# Nanobody Variants Against Tubulin-Specific Chaperone A: Mutations and Their Predicted Effects

The target was tubulin-specific chaperone A from Heterotrichida, and the binder was a nanobody; both chains are numbered sequentially from their first residue.

Target sequence: MDIIYKMEADNKRQLKIKSGVVKRITREHDSYQKEIQKDKDRIEKLRDNNGGEHAIRKQEEVLQETIQMIPNTKKRLQDALEDLCNFMKENDTDQEMISSEEWAESNRIVEQAREVFF

Starting binder sequence: QVQLVESGGGLVQAGGSLRLSCAASGFSISSGNSWWYRQAPGKEREWVAAIFKVGGFTWYADSVKGRFTISRDNAKNTVYLQMNSLKPEDTAVYYCNVRDFSSPNEVYEYWGQGTQVTVSA

Here is the predicted structure of the unmutated complex.
Amino acid sequence: MDIIYKMEADNKRQLKIKSGVVKRITREHDSYQKEIQKDKDRIEKLRDNNGGEHAIRKQEEVLQETIQMIPNTKKRLQDALEDLCNFMKENDTDQEMISSEEWAESNRIVEQAREVFF
Amino acid sequence: QVQLVESGGGLVQAGGSLRLSCAASGFSISSGNSWWYRQAPGKEREWVAAIFKVGGFTWYADSVKGRFTISRDNAKNTVYLQMNSLKPEDTAVYYCNVRDFSSPNEVYEYWGQGTQVTVSA
Repeated sequence: MDIIYKMEADNKRQLKIKSGVVKRITREHDSYQKEIQKDKDRIEKLRDNNGGEHAIRKQEEVLQETIQMIPNTKKRLQDALEDLCNFMKENDTDQEMISSEEWAESNRIVEQAREVFF
Repeated sequence: QVQLVESGGGLVQAGGSLRLSCAASGFSISSGNSWWYRQAPGKEREWVAAIFKVGGFTWYADSVKGRFTISRDNAKNTVYLQMNSLKPEDTAVYYCNVRDFSSPNEVYEYWGQGTQVTVSA
């Protein structure tokens, strides 16, 4: 097997692994955001229906626990995104890499992940 | 202490140019992502441009794309907004914002006090 050819196959696999990590954490963040909204809606319904004070307080505790996951998730995403983007920069003059479907998918993943930080 | 200070605003005729500066002290802008926002009278604050820690990638609102350029100088600890082809609808107070996501426990966020940009017809 050609050493150059083997190195290119390994680089495409690394690209896929690194972009997969970014994609997964982006989905985790989106899931926490949806959970936060659902928790807020539940609290509003409890207040509108004269729900018990203890039920509302317990639901607010659940909400705060989920909100506290957001900084951790954003840090993990930023670290993974730096790793992916640094790897892509190291390979951005390799025509086989930049013309690949893995590269195009990684760019889409990077674009989606960046929106978390807005 | 910790501070962001915008400068470079002023009065300019439509079609003109301005360069805004946002100087940071007490922390490094290289540790976070930087934004420019603007707020016109009676309107909500809106995002204009961003420059990210990762890769120095830039993003622009559609209303300013092609006319505005965000940049940073880490050695001067300063973020810039070059505004070209200015229009009356660009009239607003412009705010610098830096957000640092390096802590797992808290997102650190810094805002400047703003600089007025007025574009006359």

Every structure and every binding outcome described here was computed from modelled complexes of the two chains, not measured.

## 1. F52L and W59F

Both mutations fell in CDR2 of the binder. In the starting design, F52 lay against target residues F117 and F118, at the end of the target chain, and W59 covered R114 and F118. Leucine at 52 removed an aromatic ring, while phenylalanine at 59 kept a smaller one.

Once the F52L, W59F variant was considered, binding to the target was expected to decrease greatly relative to the running best, which stayed as the starting design. The model gave no reliable placement of the binder, so new contacts could not be read. A likely contributor was the loss of aromatic surface facing F117 and F118, though the two mutations were not separated.

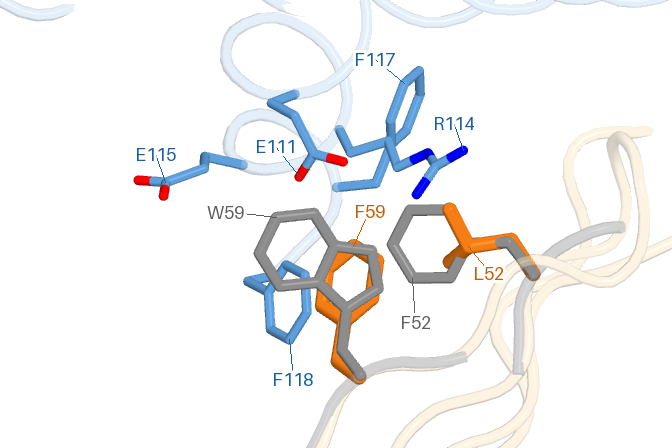
Close-up of F52L and W59F, laid onto the earlier design's pose, with old side chains in gray, new ones in orange, and target residues E111, R114, E115, F117 and F118 in blue. The close-ups each come from a single predicted structure, whose polar contacts are dashed; the text goes by what most predictions agree on, which may be fewer bonds.

## 2. F52N and R99P

F52 was changed again, this time to a small polar asparagine. In CDR3, R99 became proline; the arginine side chain had hydrogen-bonded to the backbone of target residue F117.

Binding to the target was examined for the F52N, R99P variant, and the predicted result was a large loss relative to the running best, which was retained. The complex could not be modelled with confidence. Asparagine is a poor match for the greasy F117 and F118, and proline cannot replace arginine's side-chain hydrogen bond; either change may have contributed.

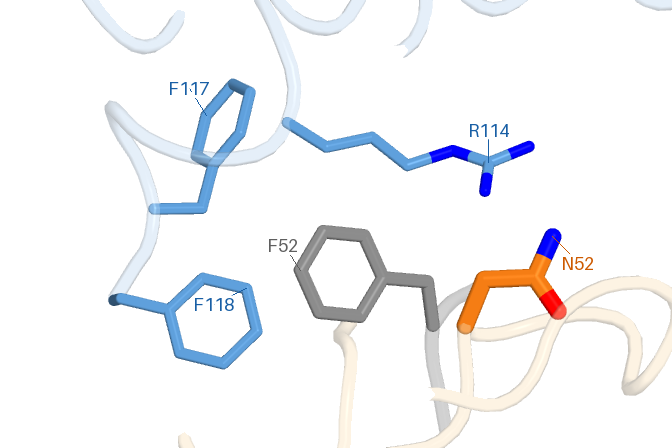
Close-up of F52N, laid onto the earlier design's pose, with target residues R114, F117 and F118.

## 3. G55F and S103D

G55, in CDR2, made only slight contact with target residue K89, and S103, in CDR3, only grazed P71 and K75. The mutations placed a large aromatic ring at 55 and a negative charge at 103.

The predicted binding of the G55F, S103D variant paralleled the running best, and neither mutation was carried forward. F55 now rested on C85 and K89, D103 touched P71 and K75 as lightly as the serine had, and W59 gained contact with E115. The added surface apparently brought little net benefit, perhaps because it lay away from the phenylalanines at the chain end.

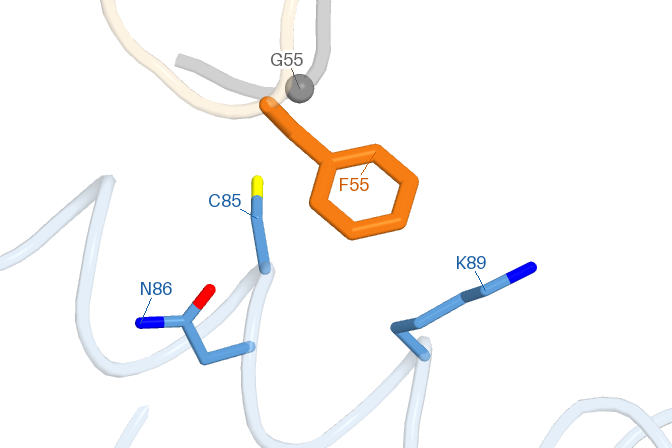
Close-up of G55F, with target residues C85, N86 and K89.

## 4. V54L and S102G

V54, in CDR2, sat against L81, E82 and C85 on a target helix. S102, in CDR3, made marginal contact with K75. Leucine is slightly larger than valine and equally greasy; glycine has no side chain.

Entry V54L, S102G, predicted effect: strongly unfavorable for binding. The running best stood. No dependable pose emerged, so the contacts do not explain the loss. One possibility is that the extra bulk at 54 fitted poorly against the helix, but the change at 102 could not be excluded.

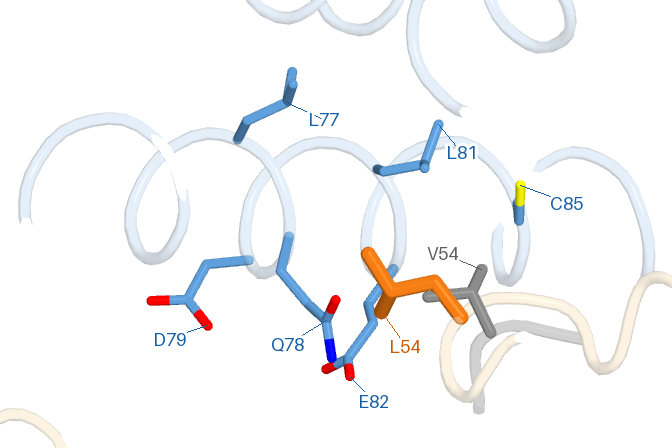
Close-up of V54L, laid onto the earlier design's pose, with target residues L77, Q78, D79, L81, E82 and C85.

## 5. K53R and W59E

K53, in CDR2, formed a salt bridge with target residue E82, and arginine kept the positive charge. W59 still covered R114 and F118; its replacement, glutamate, exchanged a large ring for a negative charge.

Once the K53R, W59E variant was considered, binding to the target was expected to increase relative to the running best, and both mutations were carried forward. R53 preserved the salt bridge with E82. E59 formed a new one with R114 while still touching F118, although F52 lost its contact with F117. The opposite charges of E59 and R114 offer a plausible reason for the gain, but K53R was not tested apart from it.

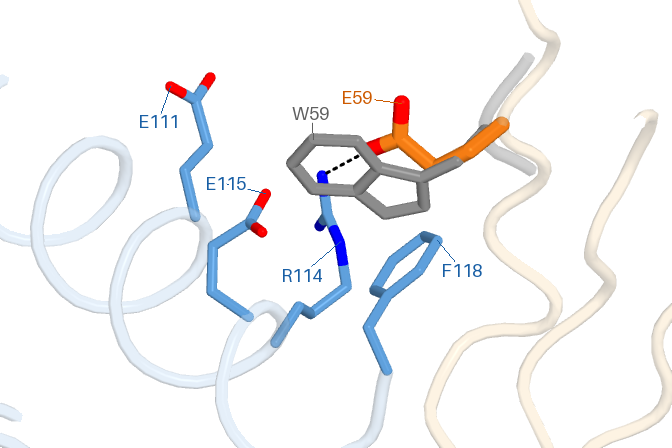
Close-up of W59E, with target residues E111, R114, E115 and F118.

## 6. F57M and S103D

In the new running best, F57 of CDR2 lay against C85, V110 and R114. Methionine is also greasy, but flexible and not aromatic. S103D returned alongside it, at a position that only brushed P71 and K75.

Binding to the target was examined for the F57M, S103D variant, and the predicted result was a large loss relative to the running best, which remained in place. The model settled on no credible arrangement. Because S103D had accompanied parity in design 3, F57M is the likelier source, perhaps through the loss of the aromatic ring beside R114.

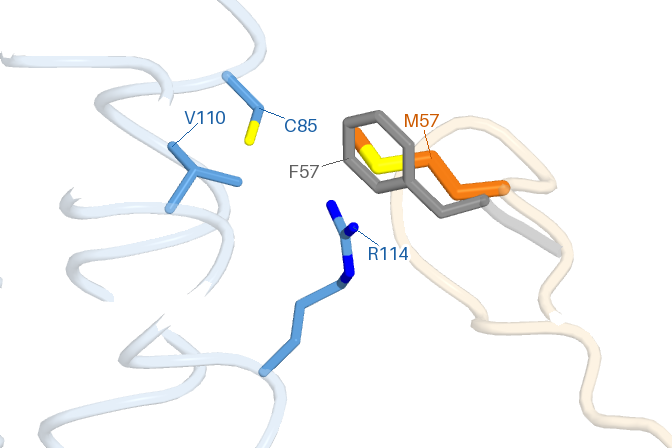
Close-up of F57M, laid onto the earlier design's pose, with target residues C85, V110 and R114.

## 7. N33V and F101Y

N33, in CDR1, made faint contact with Q78 and F117, and valine removed its polar group. F101, in CDR3, sat against K74 and F117; tyrosine kept the ring and added a hydroxyl.

The N33V, F101Y variant was predicted to underperform the running best by a wide margin, and neither mutation was kept. With no convincing pose, the cause remained open. Valine's lack of polarity beside Q78 is one candidate, and the added hydroxyl near F117 is another.

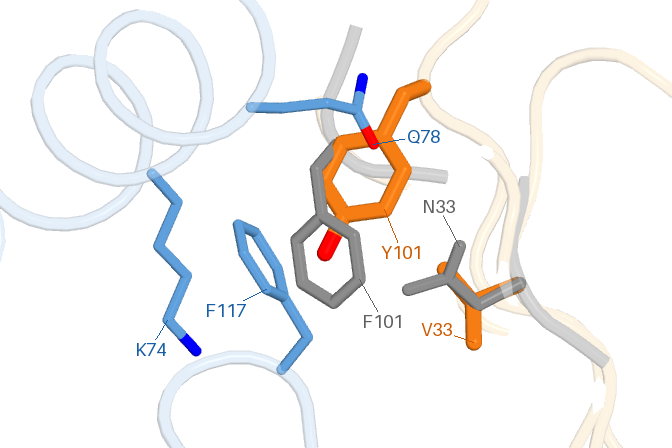
Close-up of N33V and F101Y, laid onto the earlier design's pose, with target residues K74, Q78 and F117.

## 8. R99Y and F101R

Both mutations were in CDR3. The R99 side chain now hydrogen-bonded to the backbone of both F117 and F118, while F101 still covered K74 and F117. Together the changes moved the positive charge from 99 to 101 and the aromatic ring from 101 to 99.

Entry R99Y, F101R, predicted effect: strongly unfavorable for binding. The running best did not change. The interface could not be modelled reliably, but R101 would have brought a positive charge towards the like-charged K74, which probably did not help.

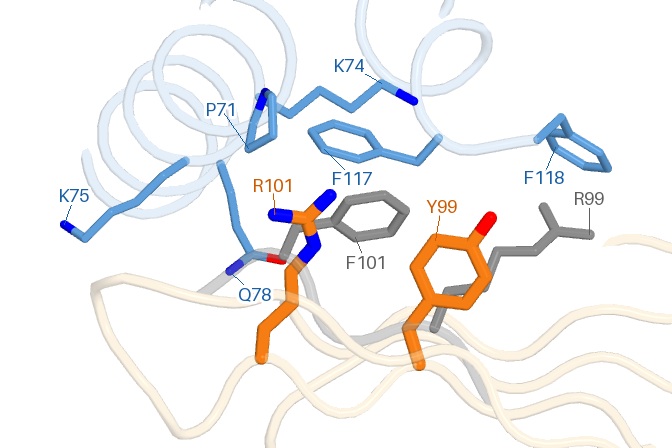
Close-up of R99Y and F101R, laid onto the earlier design's pose, with target residues P71, K74, K75, Q78, F117 and F118.

## 9. R99Q and S103D

R99 again supplied the side-chain hydrogen bonds to the backbone of F117 and F118. Glutamine is polar but uncharged. S103D was present once more, at its lightly touched site near P71 and K75.

Once the R99Q, S103D variant was considered, binding to the target was expected to decrease greatly relative to the running best, which was kept. No trustworthy contacts were obtained. The missing positive charge at 99 is the more likely reason, since S103D had already been tolerated in design 3.

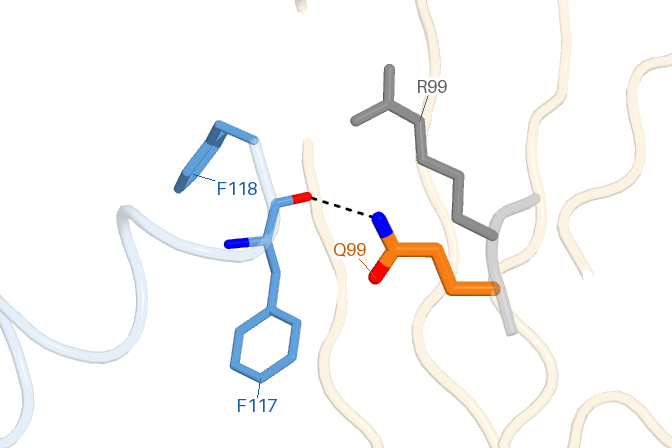
Close-up of R99Q, with target residues F117 and F118.

## 10. V54L and R99K

V54 still rested on L81, E82 and C85, and R99 still hydrogen-bonded to the backbone of F117 and F118. Leucine added bulk at 54, whereas lysine retained the positive charge at 99.

Binding to the target was examined for the V54L, R99K variant, and the predicted result was a large loss relative to the running best, which carried on unaltered. The pose was again unresolved. V54L had also been present in the large loss of design 4, so suspicion leaned towards its additional bulk, without isolating it from R99K.

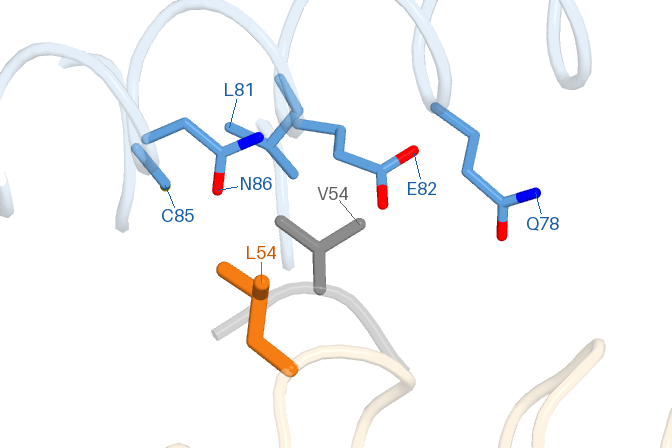
Close-up of V54L, laid onto the earlier design's pose, with target residues Q78, L81, E82, C85 and N86.

## 11. R99K and S103D

This design paired two mutations already seen separately. R99 held the backbone of F117 and F118 through its side chain, and S103 lay at the edge of P71 and K75.

The R99K, S103D variant was predicted to outperform the running best, and both mutations were carried forward. The K99 side chain kept a hydrogen bond to the backbone of F118 but lost the one to F117, and D103 had the same slight contacts as before. Lysine's retained positive charge may explain why the change was tolerated; the contacts do not explain why binding was predicted to improve.

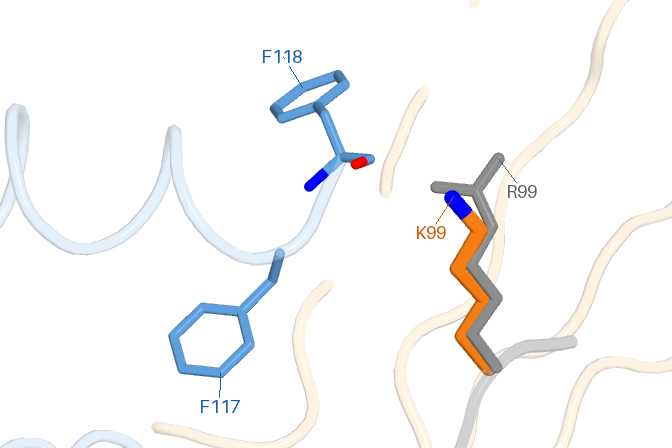
Close-up of R99K, with target residues F117 and F118.

## 12. W35L and P104K

W35, in CDR1, covered F117 and F118. P104, in CDR3, formed a backbone-to-backbone hydrogen bond with N72 and touched K75. Leucine removed the aromatic ring at 35, and lysine introduced a positive charge at 104.

Entry W35L, P104K, predicted effect: strongly unfavorable for binding. The running best was retained. No firm pose was available. Loss of aromatic surface at 35 and repulsion between K104 and K75 are both plausible, and the design could not distinguish them.

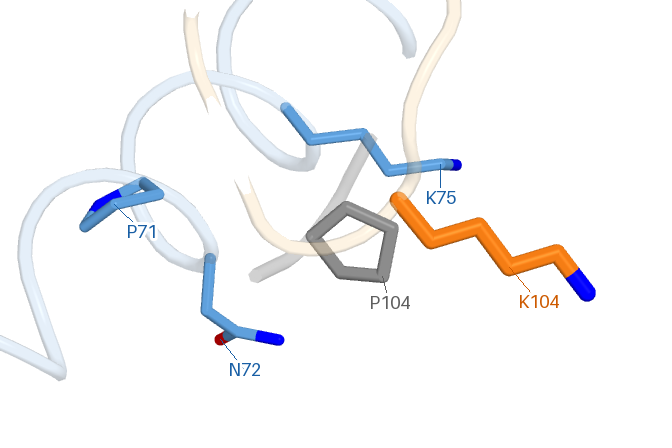
Close-up of P104K, laid onto the earlier design's pose, with target residues P71, N72 and K75.

## 13. R53K and K99E

R53 touched Q78 and formed the salt bridge with E82. K99 hydrogen-bonded through its side chain to the backbone of F118. Lysine at 53 restored the original residue, whereas glutamate at 99 reversed the charge.

Once the R53K, K99E variant was considered, binding to the target was expected to decrease greatly relative to the running best, and neither mutation was adopted. The modelled complex was too uncertain to read. Since lysine at 53 had made the same salt bridge in the starting design, the charge reversal at 99 is the stronger suspect.

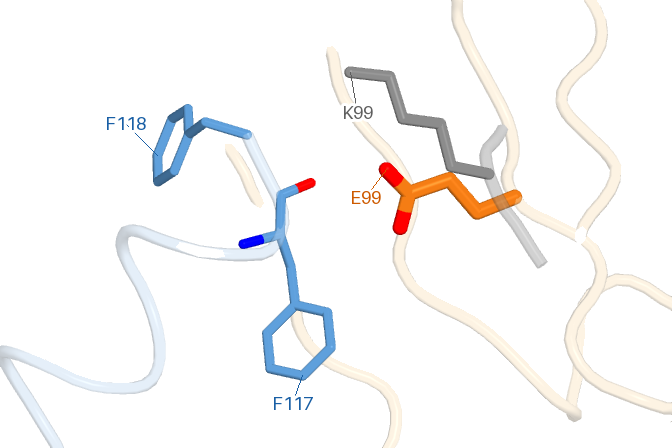
Close-up of K99E, laid onto the earlier design's pose, with target residues F117 and F118.

## 14. W35F and E106K

W35 still lay on F117 and F118; phenylalanine offered a smaller ring. E106, in CDR3, had only slight contact with P71, and lysine reversed its charge.

Binding to the target was examined for the W35F, E106K variant, and the predicted result was a gain over the running best. Both mutations were carried forward. F35 kept F118 but not F117, while A50 and K99 of the binder gained contact with F118. K106 touched P71 no more than glutamate had. The smaller ring may have let its neighbors approach F118, although any share due to E106K is unknown.

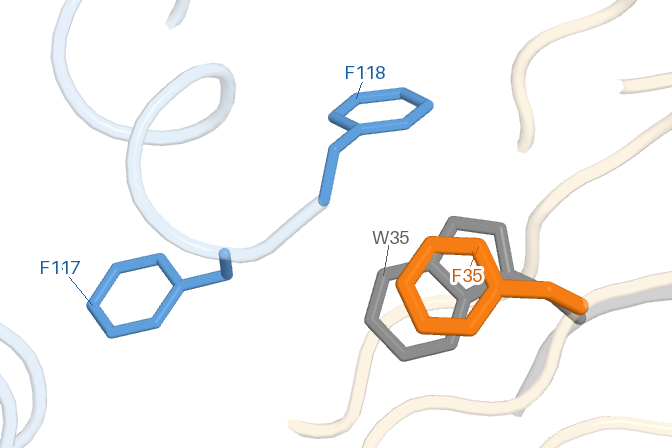
Close-up of W35F, with target residues F117 and F118.

## 15. V54T and F101Y

V54 remained against L81, E82 and C85, and F101 against K74 and F117. Threonine is close to valine in size but polar, and tyrosine again added a hydroxyl at 101.

The V54T, F101Y variant was predicted to underperform the running best by a large margin, and the running best was unchanged. Here the contacts could be read. T54 kept only E82, and E59 lost F118. Y101 retained K74 and F117 and added a side-chain hydrogen bond to the backbone of F117, while R53 gained a salt bridge with D79. The new polar contacts evidently did not compensate in the prediction; threonine's polarity may have weakened the greasy contact with L81 and C85.

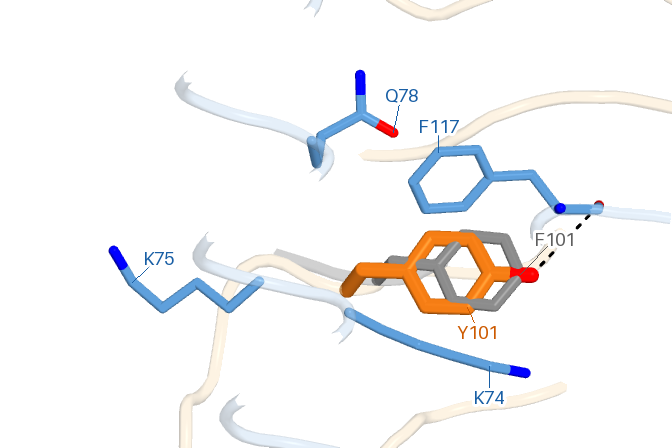
Close-up of F101Y, with target residues K74, K75, Q78 and F117.

## 16. F35W and F52E

F35 rested on F118, and F52 on R114 and F118. Tryptophan at 35 restored the starting residue, while glutamate at 52 replaced a ring with a negative charge.

Entry F35W, F52E, predicted effect: strongly unfavorable for binding. The running best held. No usable pose resulted. Tryptophan had served at 35 in earlier running bests, so F52E is the likelier cause: a charged group suits F118 poorly, even with R114 nearby.

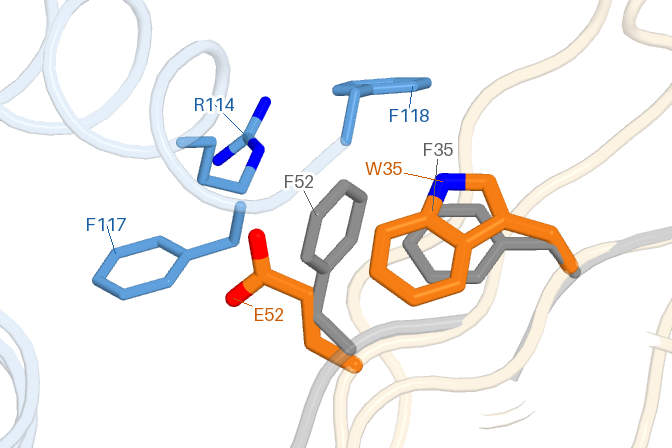
Close-up of F35W and F52E, laid onto the earlier design's pose, with target residues R114, F117 and F118.

## 17. V54N and K99V

V54 held its place on L81, E82 and C85, and K99 lay against F118. Asparagine made 54 polar, and valine made 99 uncharged and greasy.

Once the V54N, K99V variant was considered, binding to the target was expected to decrease greatly relative to the running best, which was not replaced. The model offered no secure contacts. Polarity at 54 and the lost positive charge at 99 are both reasonable explanations, and their effects remain entangled.

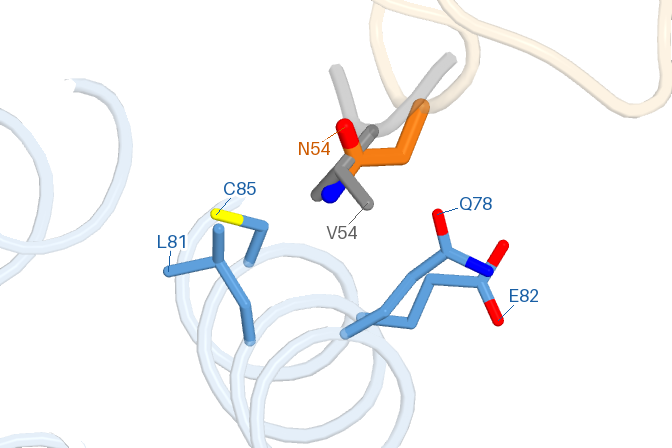
Close-up of V54N, laid onto the earlier design's pose, with target residues Q78, L81, E82 and C85.

## 18. F52Y and S102A

F52 lay on R114 and F118, and S102 made weak contact with K75 and Q78. Tyrosine kept the aromatic ring at 52 but added a hydroxyl; alanine removed one at 102.

Binding to the target was examined for the F52Y, S102A variant, and the predicted result was a large loss relative to the running best, which persisted. The binder's placement was not modelled reliably. The polar hydroxyl at 52 may have been poorly accommodated, but S102A could also have contributed.

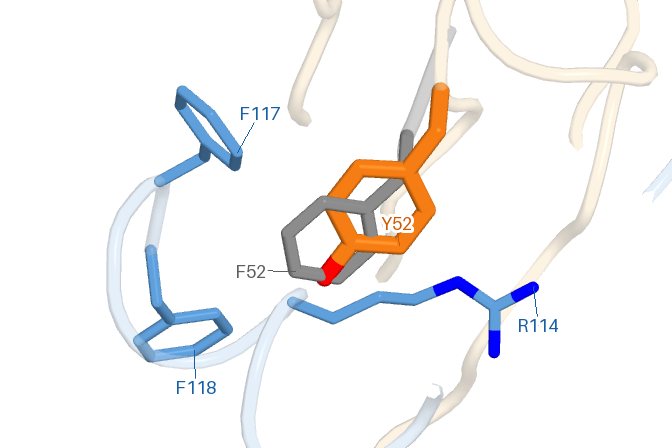
Close-up of F52Y, with target residues R114, F117 and F118.

## 19. F52N and K99R

F52 again covered R114 and F118, and K99 lay on F118. Asparagine replaced the ring at 52, while arginine restored the starting residue at 99.

The F52N, K99R variant was predicted to underperform the running best by a wide margin, and neither mutation was kept. A confident complex was again lacking. Arginine had been present at 99 in earlier running bests, so the loss of greasy aromatic surface at 52 is the likelier reason.

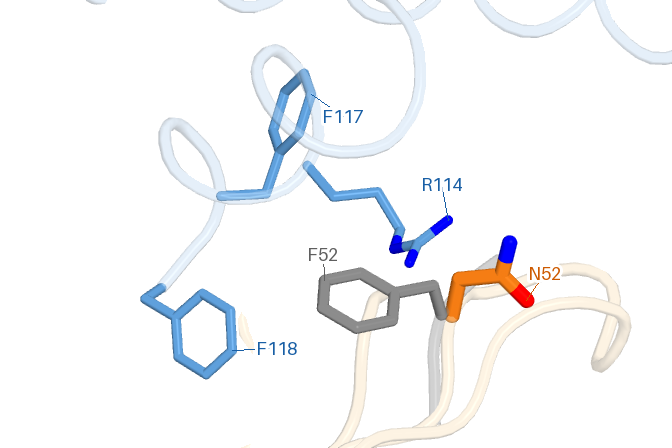
Close-up of F52N, laid onto the earlier design's pose, with target residues R114, F117 and F118.

## The best design overall

The best design was that of section 14, predicted to bind far better than the start. It carried W35F, K53R, W59E, R99K, S103D and E106K.

Final binder sequence: QVQLVESGGGLVQAGGSLRLSCAASGFSISSGNSFWYRQAPGKEREWVAAIFRVGGFTEYADSVKGRFTISRDNAKNTVYLQMNSLKPEDTAVYYCNVKDFSDPNKVYEYWGQGTQVTVSA

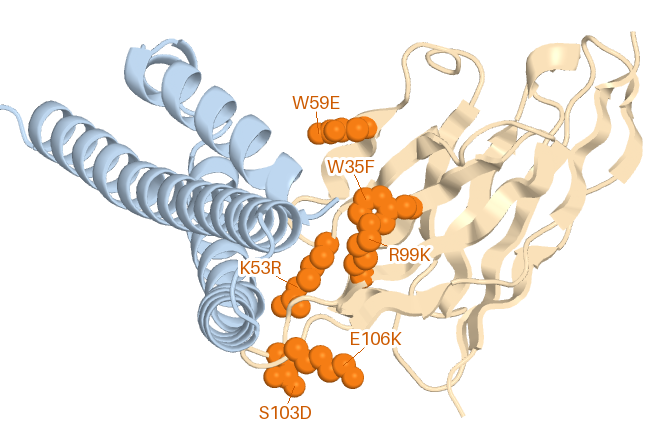
The whole final complex, with the target in pale blue, the binder in pale orange, and the side chains that differ from the start shown as orange spheres.

## What this target wants from a binder

The predictions favor a binder that surrounds F118, at the end of the target chain, with aromatic and greasy surface. In the final model, F35, W47, A50 and F52 all touched it, along with E59 and K99. Position 52 appears to need phenylalanine: leucine, asparagine, glutamate and tyrosine all accompanied large predicted losses, though never alone. At 35, tryptophan and phenylalanine both appeared in running bests, whereas leucine appeared only in a losing pair.

Against the helix, valine is favored at 54, facing L81, E82 and C85. Leucine, threonine and asparagine each coincided with large losses, which suggests sensitivity to both size and polarity. Phenylalanine is the safer choice at 57, beside C85, V110 and R114, but methionine was tried only once, and with a partner.

Charge should match the target's own. A positive residue at 53 pairs with E82, and a negative one at 59 pairs with R114, although E59 also lies near the like-charged E115. Position 99 favors lysine or arginine; proline, tyrosine, glutamine, glutamate and valine all appeared in losing pairs.

In CDR3, phenylalanine at 101 is favored against K74 and F117. Tyrosine and arginine there fared poorly in company, and tyrosine did so even with an added hydrogen bond. Proline at 104 is best kept near N72 and K75, on the evidence of a single paired test. Aspartate at 103 and lysine at 106 appear acceptable at the edge, but their separate contributions are unknown.

The predictions therefore advise against polar or charged replacements at 52, polar ones at 54, and loss of positive charge at 99. They also caution against judging a mutation by its contacts alone.